A lone phenylalanine, set among lysines and arginines on a helical surface, marks this site on a CHAD domain-containing protein from Strongyloides. The binder is a 69-residue helical minibinder. All structures and binding effects described here come from computation, and none has been measured experimentally.

Target sequence: MSALDPKKLNEKIVSLRKVIKKAKVHLFRHHSRAILKLKNSKNDANLPKIERLEEELNVIKNIKPDPLSKIALVNTKTKDELLTNLKGKTPEERVEAKLLFVPVFEKEIDKFREQYPKWYQEVPFFLQRFGMIAKERKVKASGKDVIVHN

Starting binder sequence: MEFKLSEEIEKAMKKLLEKLKKKGIDKKLFKLFLDLITDEDVADDFDKEEIEEDIKEFFQMFEEALENN

Computed backbone of the complex, before any changes:
């Protein structure tokens, strides 16, 4: 019986760092190819798309792996659900959605879910504990009163 | 952590950069790629062979762009 625990979840998040770097390289190449193709067309109508893709390249470079791993590990939406409605999203949200479905990353999430079939309950439960510790540290550091609502 | 590319990859990189300059293609994209692949936070997790394969694929992308002018 394979039961997830905090140590095993953390080990997976750490191992995903290398996988995410590979996914970032893949997406970076894909975007770069699209940018070069659009620039070679020398069509000013493509300038807005070029600008958006260049903005996304900087986002790809700067995305931190551990937050992305947590998004991927709890995600229940399909590729179609996440990639069909990109126009209302920030550049960060668009890049995150695209990275989730790069094959090398998607495959590793599938392997994890095969190993831990109750992932949909266990992962959010353990991540909530991680998040509570992080919130406590931020509240203490800021000295901020957060009881304005509820 | 110190990362060093093979002599063959470095030579290919210099040749590609010369071709890009001749075509007036901005090297900012190439620099961003190098920053991504040599990021110190995750550089130790990759072996040299995987990094060199990624670099070769990136070179092929630029070569294709140069041929399609």
């Amino acid at each position: 019986m394979s039961a997830l625990d905090p140590k095993k979840l953390n080990e997976k998040i750490v191992s995903l760092r290398k996988v995410i770097k590979k996914a970032k390289v893949h997406l970076f190449r894909h975007h770069s190819r699209a940018i070069l193709k659009l620039k070679n067309s020398k069509n000013d109508a493509n300038l807005p798309k070029i600008e958006r893709l260049e903005e996304e390249l900087n986002v790809i470079k700067n995305i931190k792996p551990d937050p992305l791993s947590k998004i991927a590990l709890v995600n229940t939406k399909t590729k179609d659900e996440l990639l069909t409605n990109l126009k209302g999203k920030t550049p960060e949200e668009r890049v995150e959605a695209k990275l989730l479905f790069v094959p090398v990353f998607e495959k590793e999430i599938d392997k994890f879910r095969e190993q831990y079939p109750k992932w949909y309950q266990e992962v959010p439960f353990f991540l909530q504990r991680f998040g509570m510790i992080a919130k406590e540290r931020k509240v203490k550091a800021s000295g901020k009163d957060v009881i304005v609502h509820n | 952590m110190e990362f060093k590319l093979s002599e063959e990859i470095e030579k290919a990189m210099k040749k590609l950069l010369e071709k890009l300059k001749k075509k007036g293609i901005d090297k900012k994209l190439f620099k961003l790629f190098l920053d991504l692949i040599t990021d110190e936070d995750v550089a130790d997790d990759f072996d040299k062979e995987e990094i060199e394969e990624d670099i070769k694929e990136f070179f092929q992308m630029f070569e294709e762009a140069l041929e399609n002018n």

In the starting model, binder L29, L32, F33, L36 and F58 surround that phenylalanine, target F28, while acidic binder residues pair with basic target side chains nearby. Each variant is built on the running best and compared with it. Substitutions always refer to the binder, and target residues are identified as such.

The first variant combines F58I and M61K in helix 4, where F58 rests on target F28 and M61 lies across target R29, S32 and R33. The pair is predicted to diminish binding, and no reliable pose emerges. Lost aromatic packing or a positive charge beside the arginines could each be responsible.

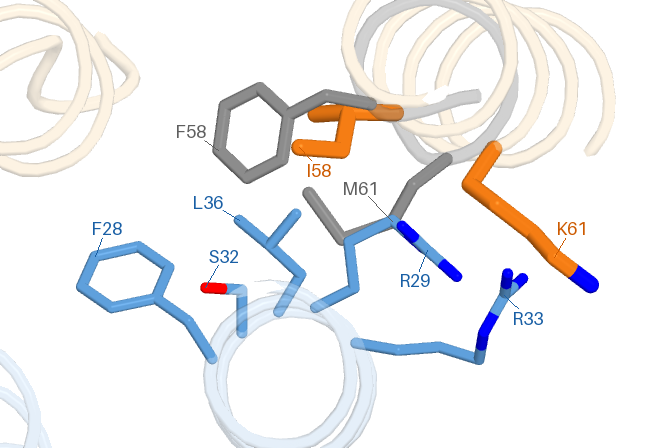
M61K and F58I near target F28, R29, S32 and R33, with the variant overlaid on the earlier pose; old side chains are gray, new ones orange and target residues blue. In every panel, a dashed line is a polar contact in that particular model; only those that persist from model to model count as bonds in the text.

L32R replaces a helix 2 leucine touching target F28 and K61, and D45A removes a helix 3 aspartate whose backbone hydrogen-bonds to target K18. Predicted affinity is essentially unchanged. R32 keeps the contact with target F28 and reaches target L57 and N58, while A45 lies against target K18 and K21. Gains and losses may cancel, and neither substitution is kept.

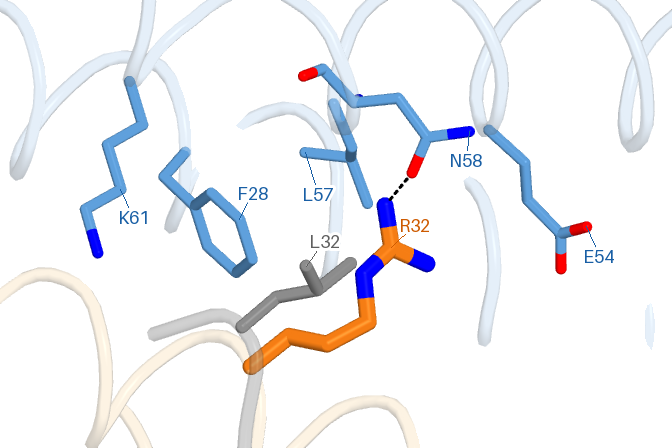
L32R with target F28, L57, N58 and K61.

L32S shortens the same leucine, between target F28 and K61, to a small polar residue. Binding is predicted to stay about level. The serine still touches target F28, suggesting that leucine's bulk is dispensable here. The starting design remains the running best.

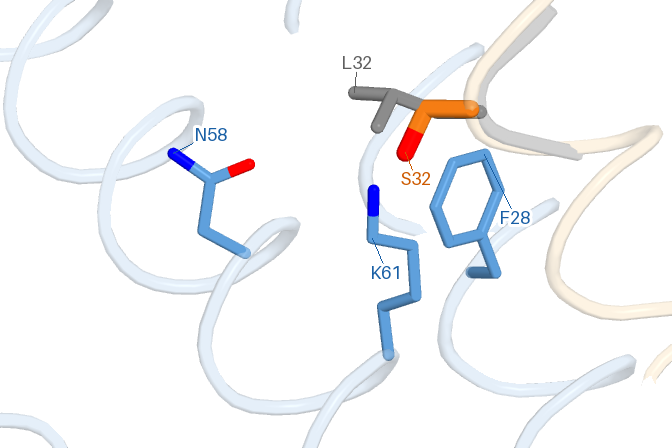
L32S with target F28, N58 and K61.

E64A removes a helix 4 glutamate that forms a salt bridge with target R33. No appreciable change in affinity is expected, and the variant is set aside. The alanine makes no lasting target contact, so this probably solvent-exposed ion pair seems to contribute little.

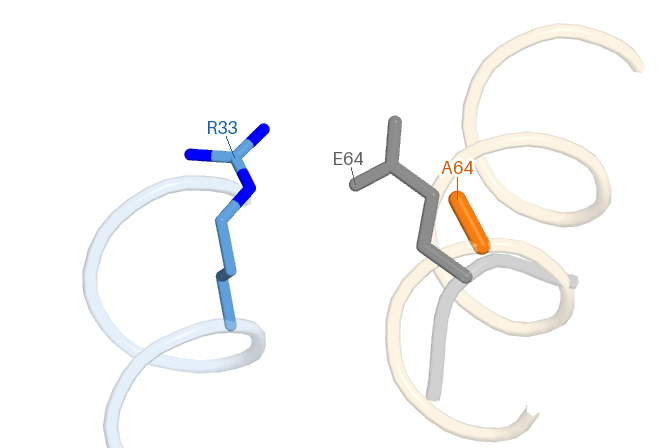
E64A with target R33.

L36W enlarges a helix 2 residue lying on target K24, V25 and F28, while A65E replaces a helix 4 alanine that touches target L36 and hydrogen-bonds through its backbone to target N40. Together they are expected to enhance affinity, and both enter the running best. W36 retains the leucine's partners and adds target K61. E65 lies along target R33, L36 and K37 and forms a salt bridge with the arginine. Broader nonpolar coverage and complementary charge are both plausible causes, though their shares cannot be separated.

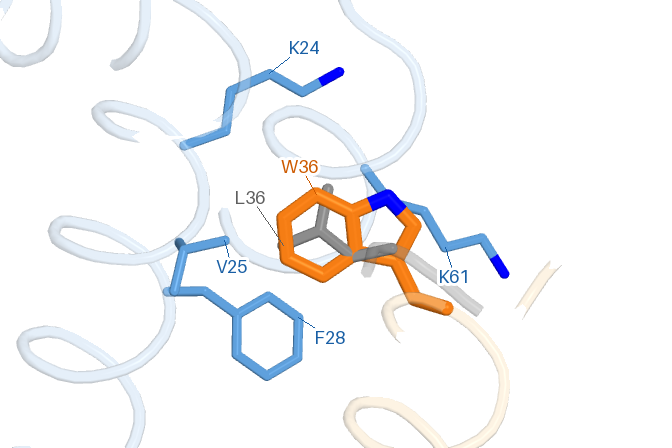
L36W with target K24, V25, F28 and K61.

D26E lengthens a loop aspartate paired with target K39, and E65T shortens the glutamate spanning target R33, L36 and K37. This variant is predicted to diminish binding. E26 preserves its salt bridge, but T65 touches only target L36. Lost reach and charge at position 65 offer the likelier explanation, although neither substitution is tested alone.

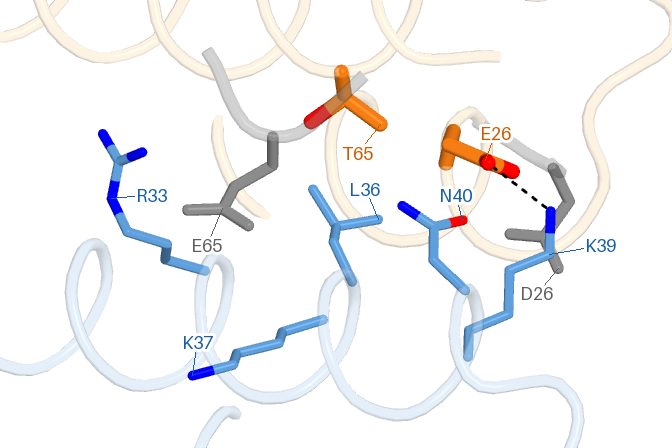
E65T and D26E with target R33, L36, K37, K39 and N40.

F46E replaces a loop phenylalanine resting on target K21 and K22, and D54M replaces a helix 4 aspartate beside target V25. The predicted effect on binding is negligible, so the running best stands. E46 finds no stable partner despite the nearby lysines, whereas M54 covers target K22 and V25, perhaps making up for the missing ring.

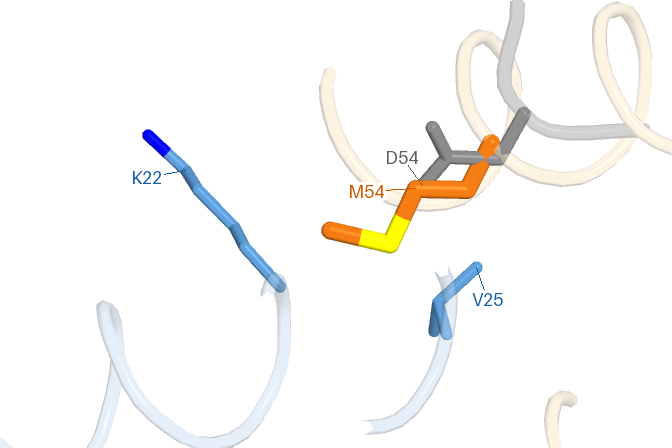
D54M with target K22 and V25.

V42E alters a helix 3 valine that grazes target K21, and E64Y replaces the glutamate paired with target R33. The combination is expected to reduce affinity. Neither new side chain holds a target contact, and binder M61 loses its contact with target S32. Either substitution could carry the cost.

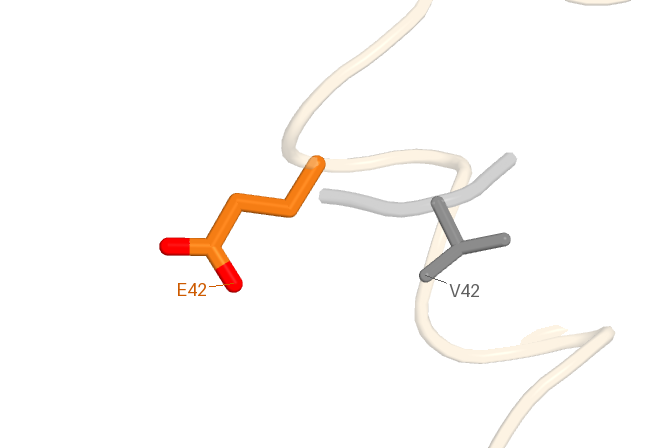
V42E, with the old binder overlaid on the new pose and no target residue near enough to draw.

F46L exchanges the ring on target K21 and K22 for a smaller aliphatic group. Affinity is expected to hold steady, and the substitution is not adopted. The leucine touches target K18 instead. Together with the F46E variant, this suggests a permissive loop position.

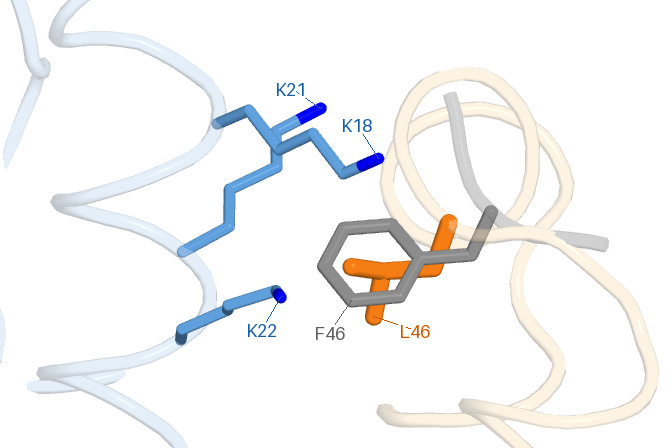
F46L with target K18, K21 and K22.

F33L changes a helix 2 ring in contact with target F28, and E50D shortens a helix 4 glutamate that only brushes target K18. Binding is predicted to diminish sharply, and the model cannot place the binder with confidence. Because E50 is so lightly engaged, disrupted aromatic packing is the more plausible cause, though it is not isolated.

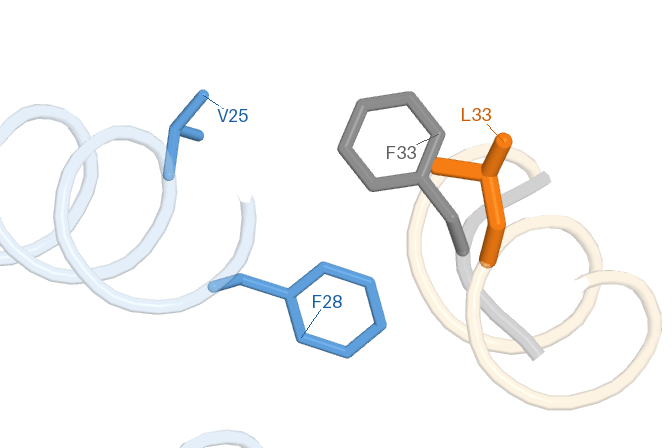
F33L with target V25 and F28.

D54S trims the aspartate beside target V25, while E65D shortens the glutamate lying along target R33, L36 and K37. A reduction in affinity is expected. S54 scarcely reaches the valine, and D65 keeps the salt bridge but gives up the packing. As with the E65T variant, glutamate's length may matter, although the accompanying substitution again clouds the reading.

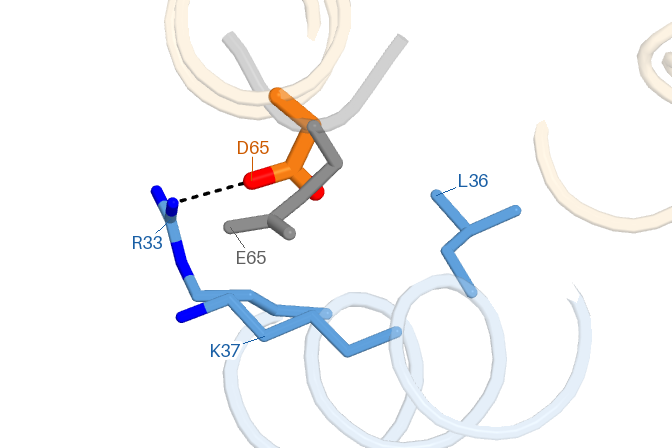
E65D with target R33, L36 and K37.

E64Y now appears alone, replacing the salt-bridge partner of target R33. It is predicted to diminish binding and could therefore account for the earlier result with V42E. The tyrosine makes only glancing contact with the arginine. Since alanine is tolerated in the starting design, the lost charge is an incomplete explanation; the bulky ring may fit poorly, or the position may matter more in this background.

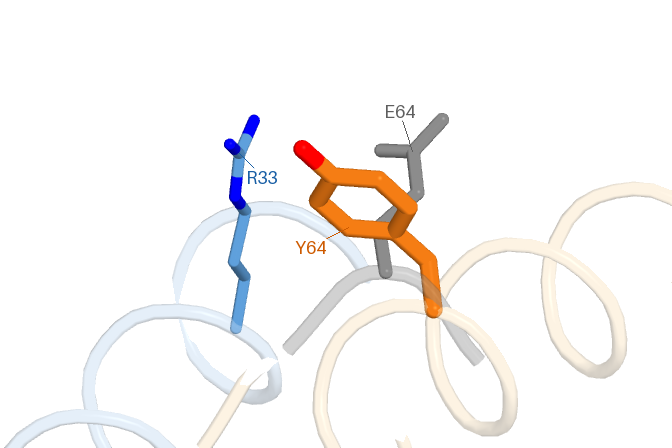
E64Y with target R33.

F58I, on its own, replaces the ring that sits against target F28, R29 and S32. This substitution is expected to reduce affinity greatly, and no dependable pose is found. Isoleucine is also hydrophobic, so the site probably needs phenylalanine's flat shape and reach. Its β-branching may additionally suit the helix less well.

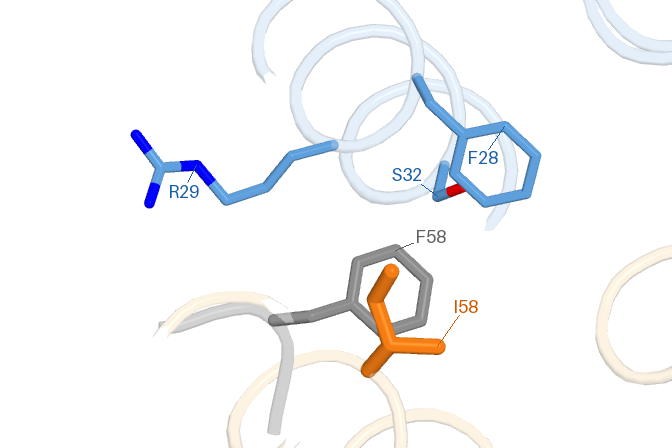
F58I with target F28, R29 and S32.

M61E puts an acid in place of the methionine stretched over target R29, S32, R33 and L36. The model predicts diminished binding. E61 forms a salt bridge with target R29 but loses the methionine's packing. With the M61K variant also faring poorly, the position appears to prefer a flexible nonpolar chain to either charge.

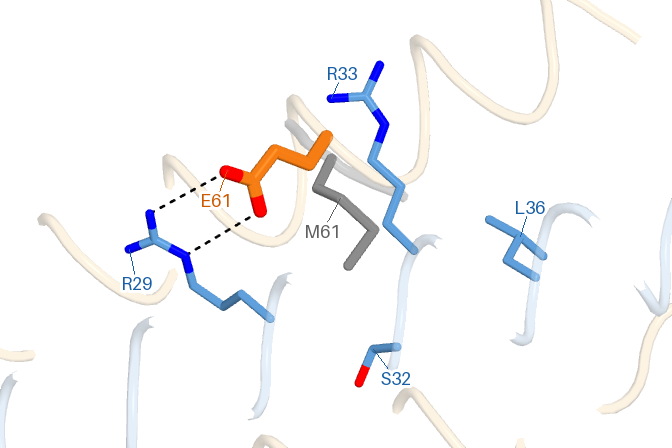
M61E with target R29, S32, R33 and L36.

L32F enlarges the leucine touching target F28, L57 and K61, while F33L shrinks its neighbor on target F28. This exchange is expected to reduce affinity, and the pose becomes uncertain. Both variants containing F33L lack a reliable pose, which suggests that the ring is needed at position 33 and that one at position 32 cannot stand in for it.

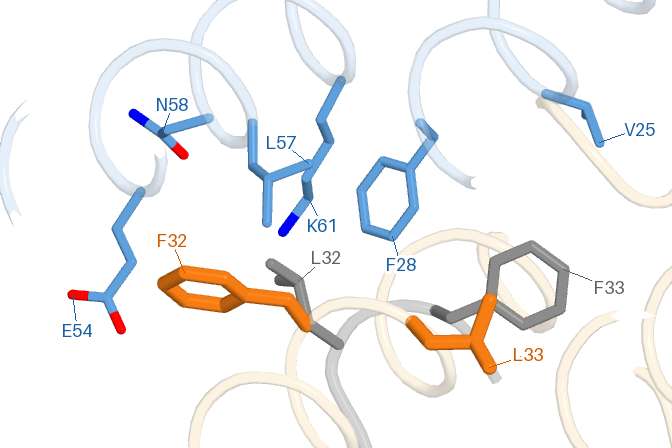
L32F and F33L with target V25, F28, L57 and K61.

L32S returns at the leucine contacting target F28, L57 and K61, this time with N69F, which replaces the C-terminal asparagine lying against target N40. The pair is predicted to boost binding substantially, and both substitutions are carried forward. S32 hydrogen-bonds to target K61, F69 covers target L36, K39 and N40, and the backbone of binder N68 gains a hydrogen bond to target N40. The earlier neutrality of L32S points toward the new terminal ring, but the serine now sits near binder W36 and may also contribute.

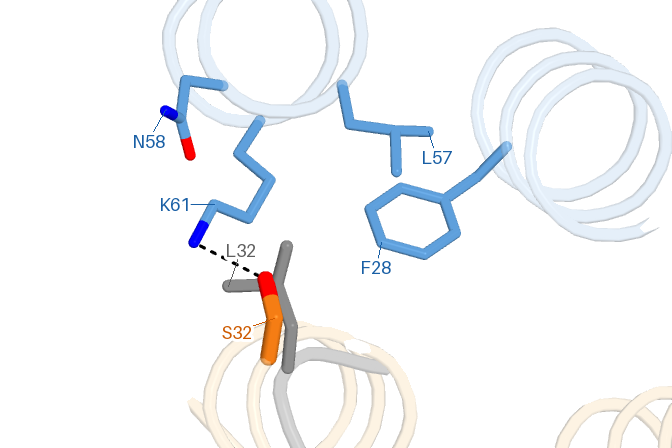
L32S with target F28, L57, N58 and K61.

V42M lengthens the helix 3 valine that just reaches target K21. It is expected to enhance affinity and joins the running best. The methionine settles against that lysine, which also gains a backbone hydrogen bond from binder D41 and a salt bridge with binder D45, while binder D47 loses its pairing with target K18. Packing along the lysine's hydrocarbon stem may help position its charged tip.

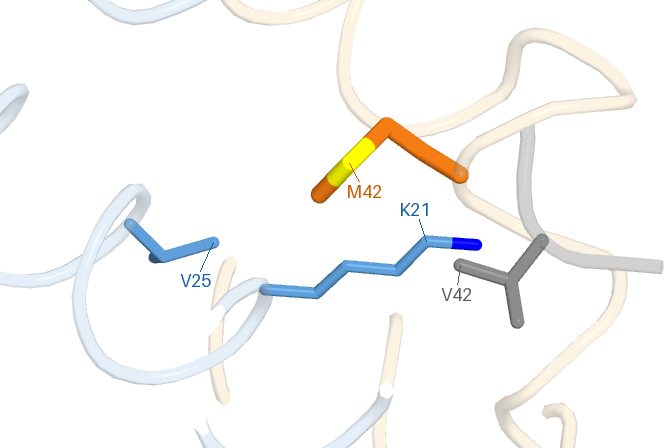
V42M with target K21 and V25, the old binder overlaid on the new pose.

The best design overall carries L32S, L36W, V42M, A65E and N69F. It is predicted to bind far more strongly than the starting design, with a confidently modelled interface.

Final binder sequence: MEFKLSEEIEKAMKKLLEKLKKKGIDKKLFKSFLDWITDEDMADDFDKEEIEEDIKEFFQMFEEELENF

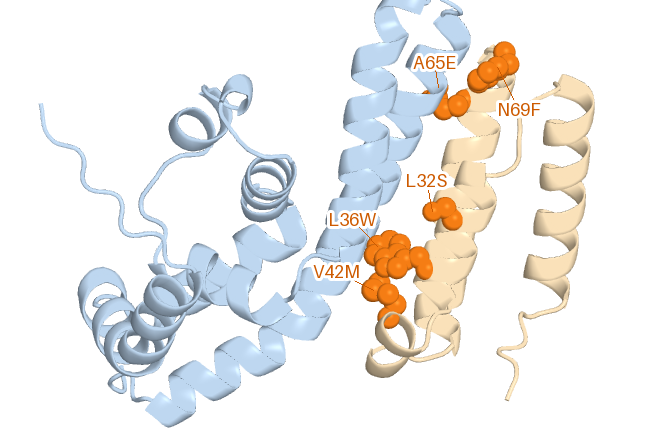
The whole final complex, with the target pale blue, the binder pale orange and side chains that differ from the start as orange spheres.

For this target, the predictions favor an aromatic cluster around target F28. Binder F58 has the clearest support, with F33 and W36 supported by paired substitutions. Methionines at binder positions 42 and 61 suit the hydrocarbon stems of target K21, R29 and R33. Toward target L36 and N40, the favored design has a full-length glutamate at binder position 65 and a phenylalanine at 69. Binder position 32 accepts a small polar residue, and position 46 appears flexible in its requirements. The predictions disfavor aliphatic replacements for the central rings, charge at position 61, tyrosine at 64 and, less certainly, shorter side chains at 65. Although the surface is strongly basic, acidic residues appear most useful where they add charge pairing without giving up packing.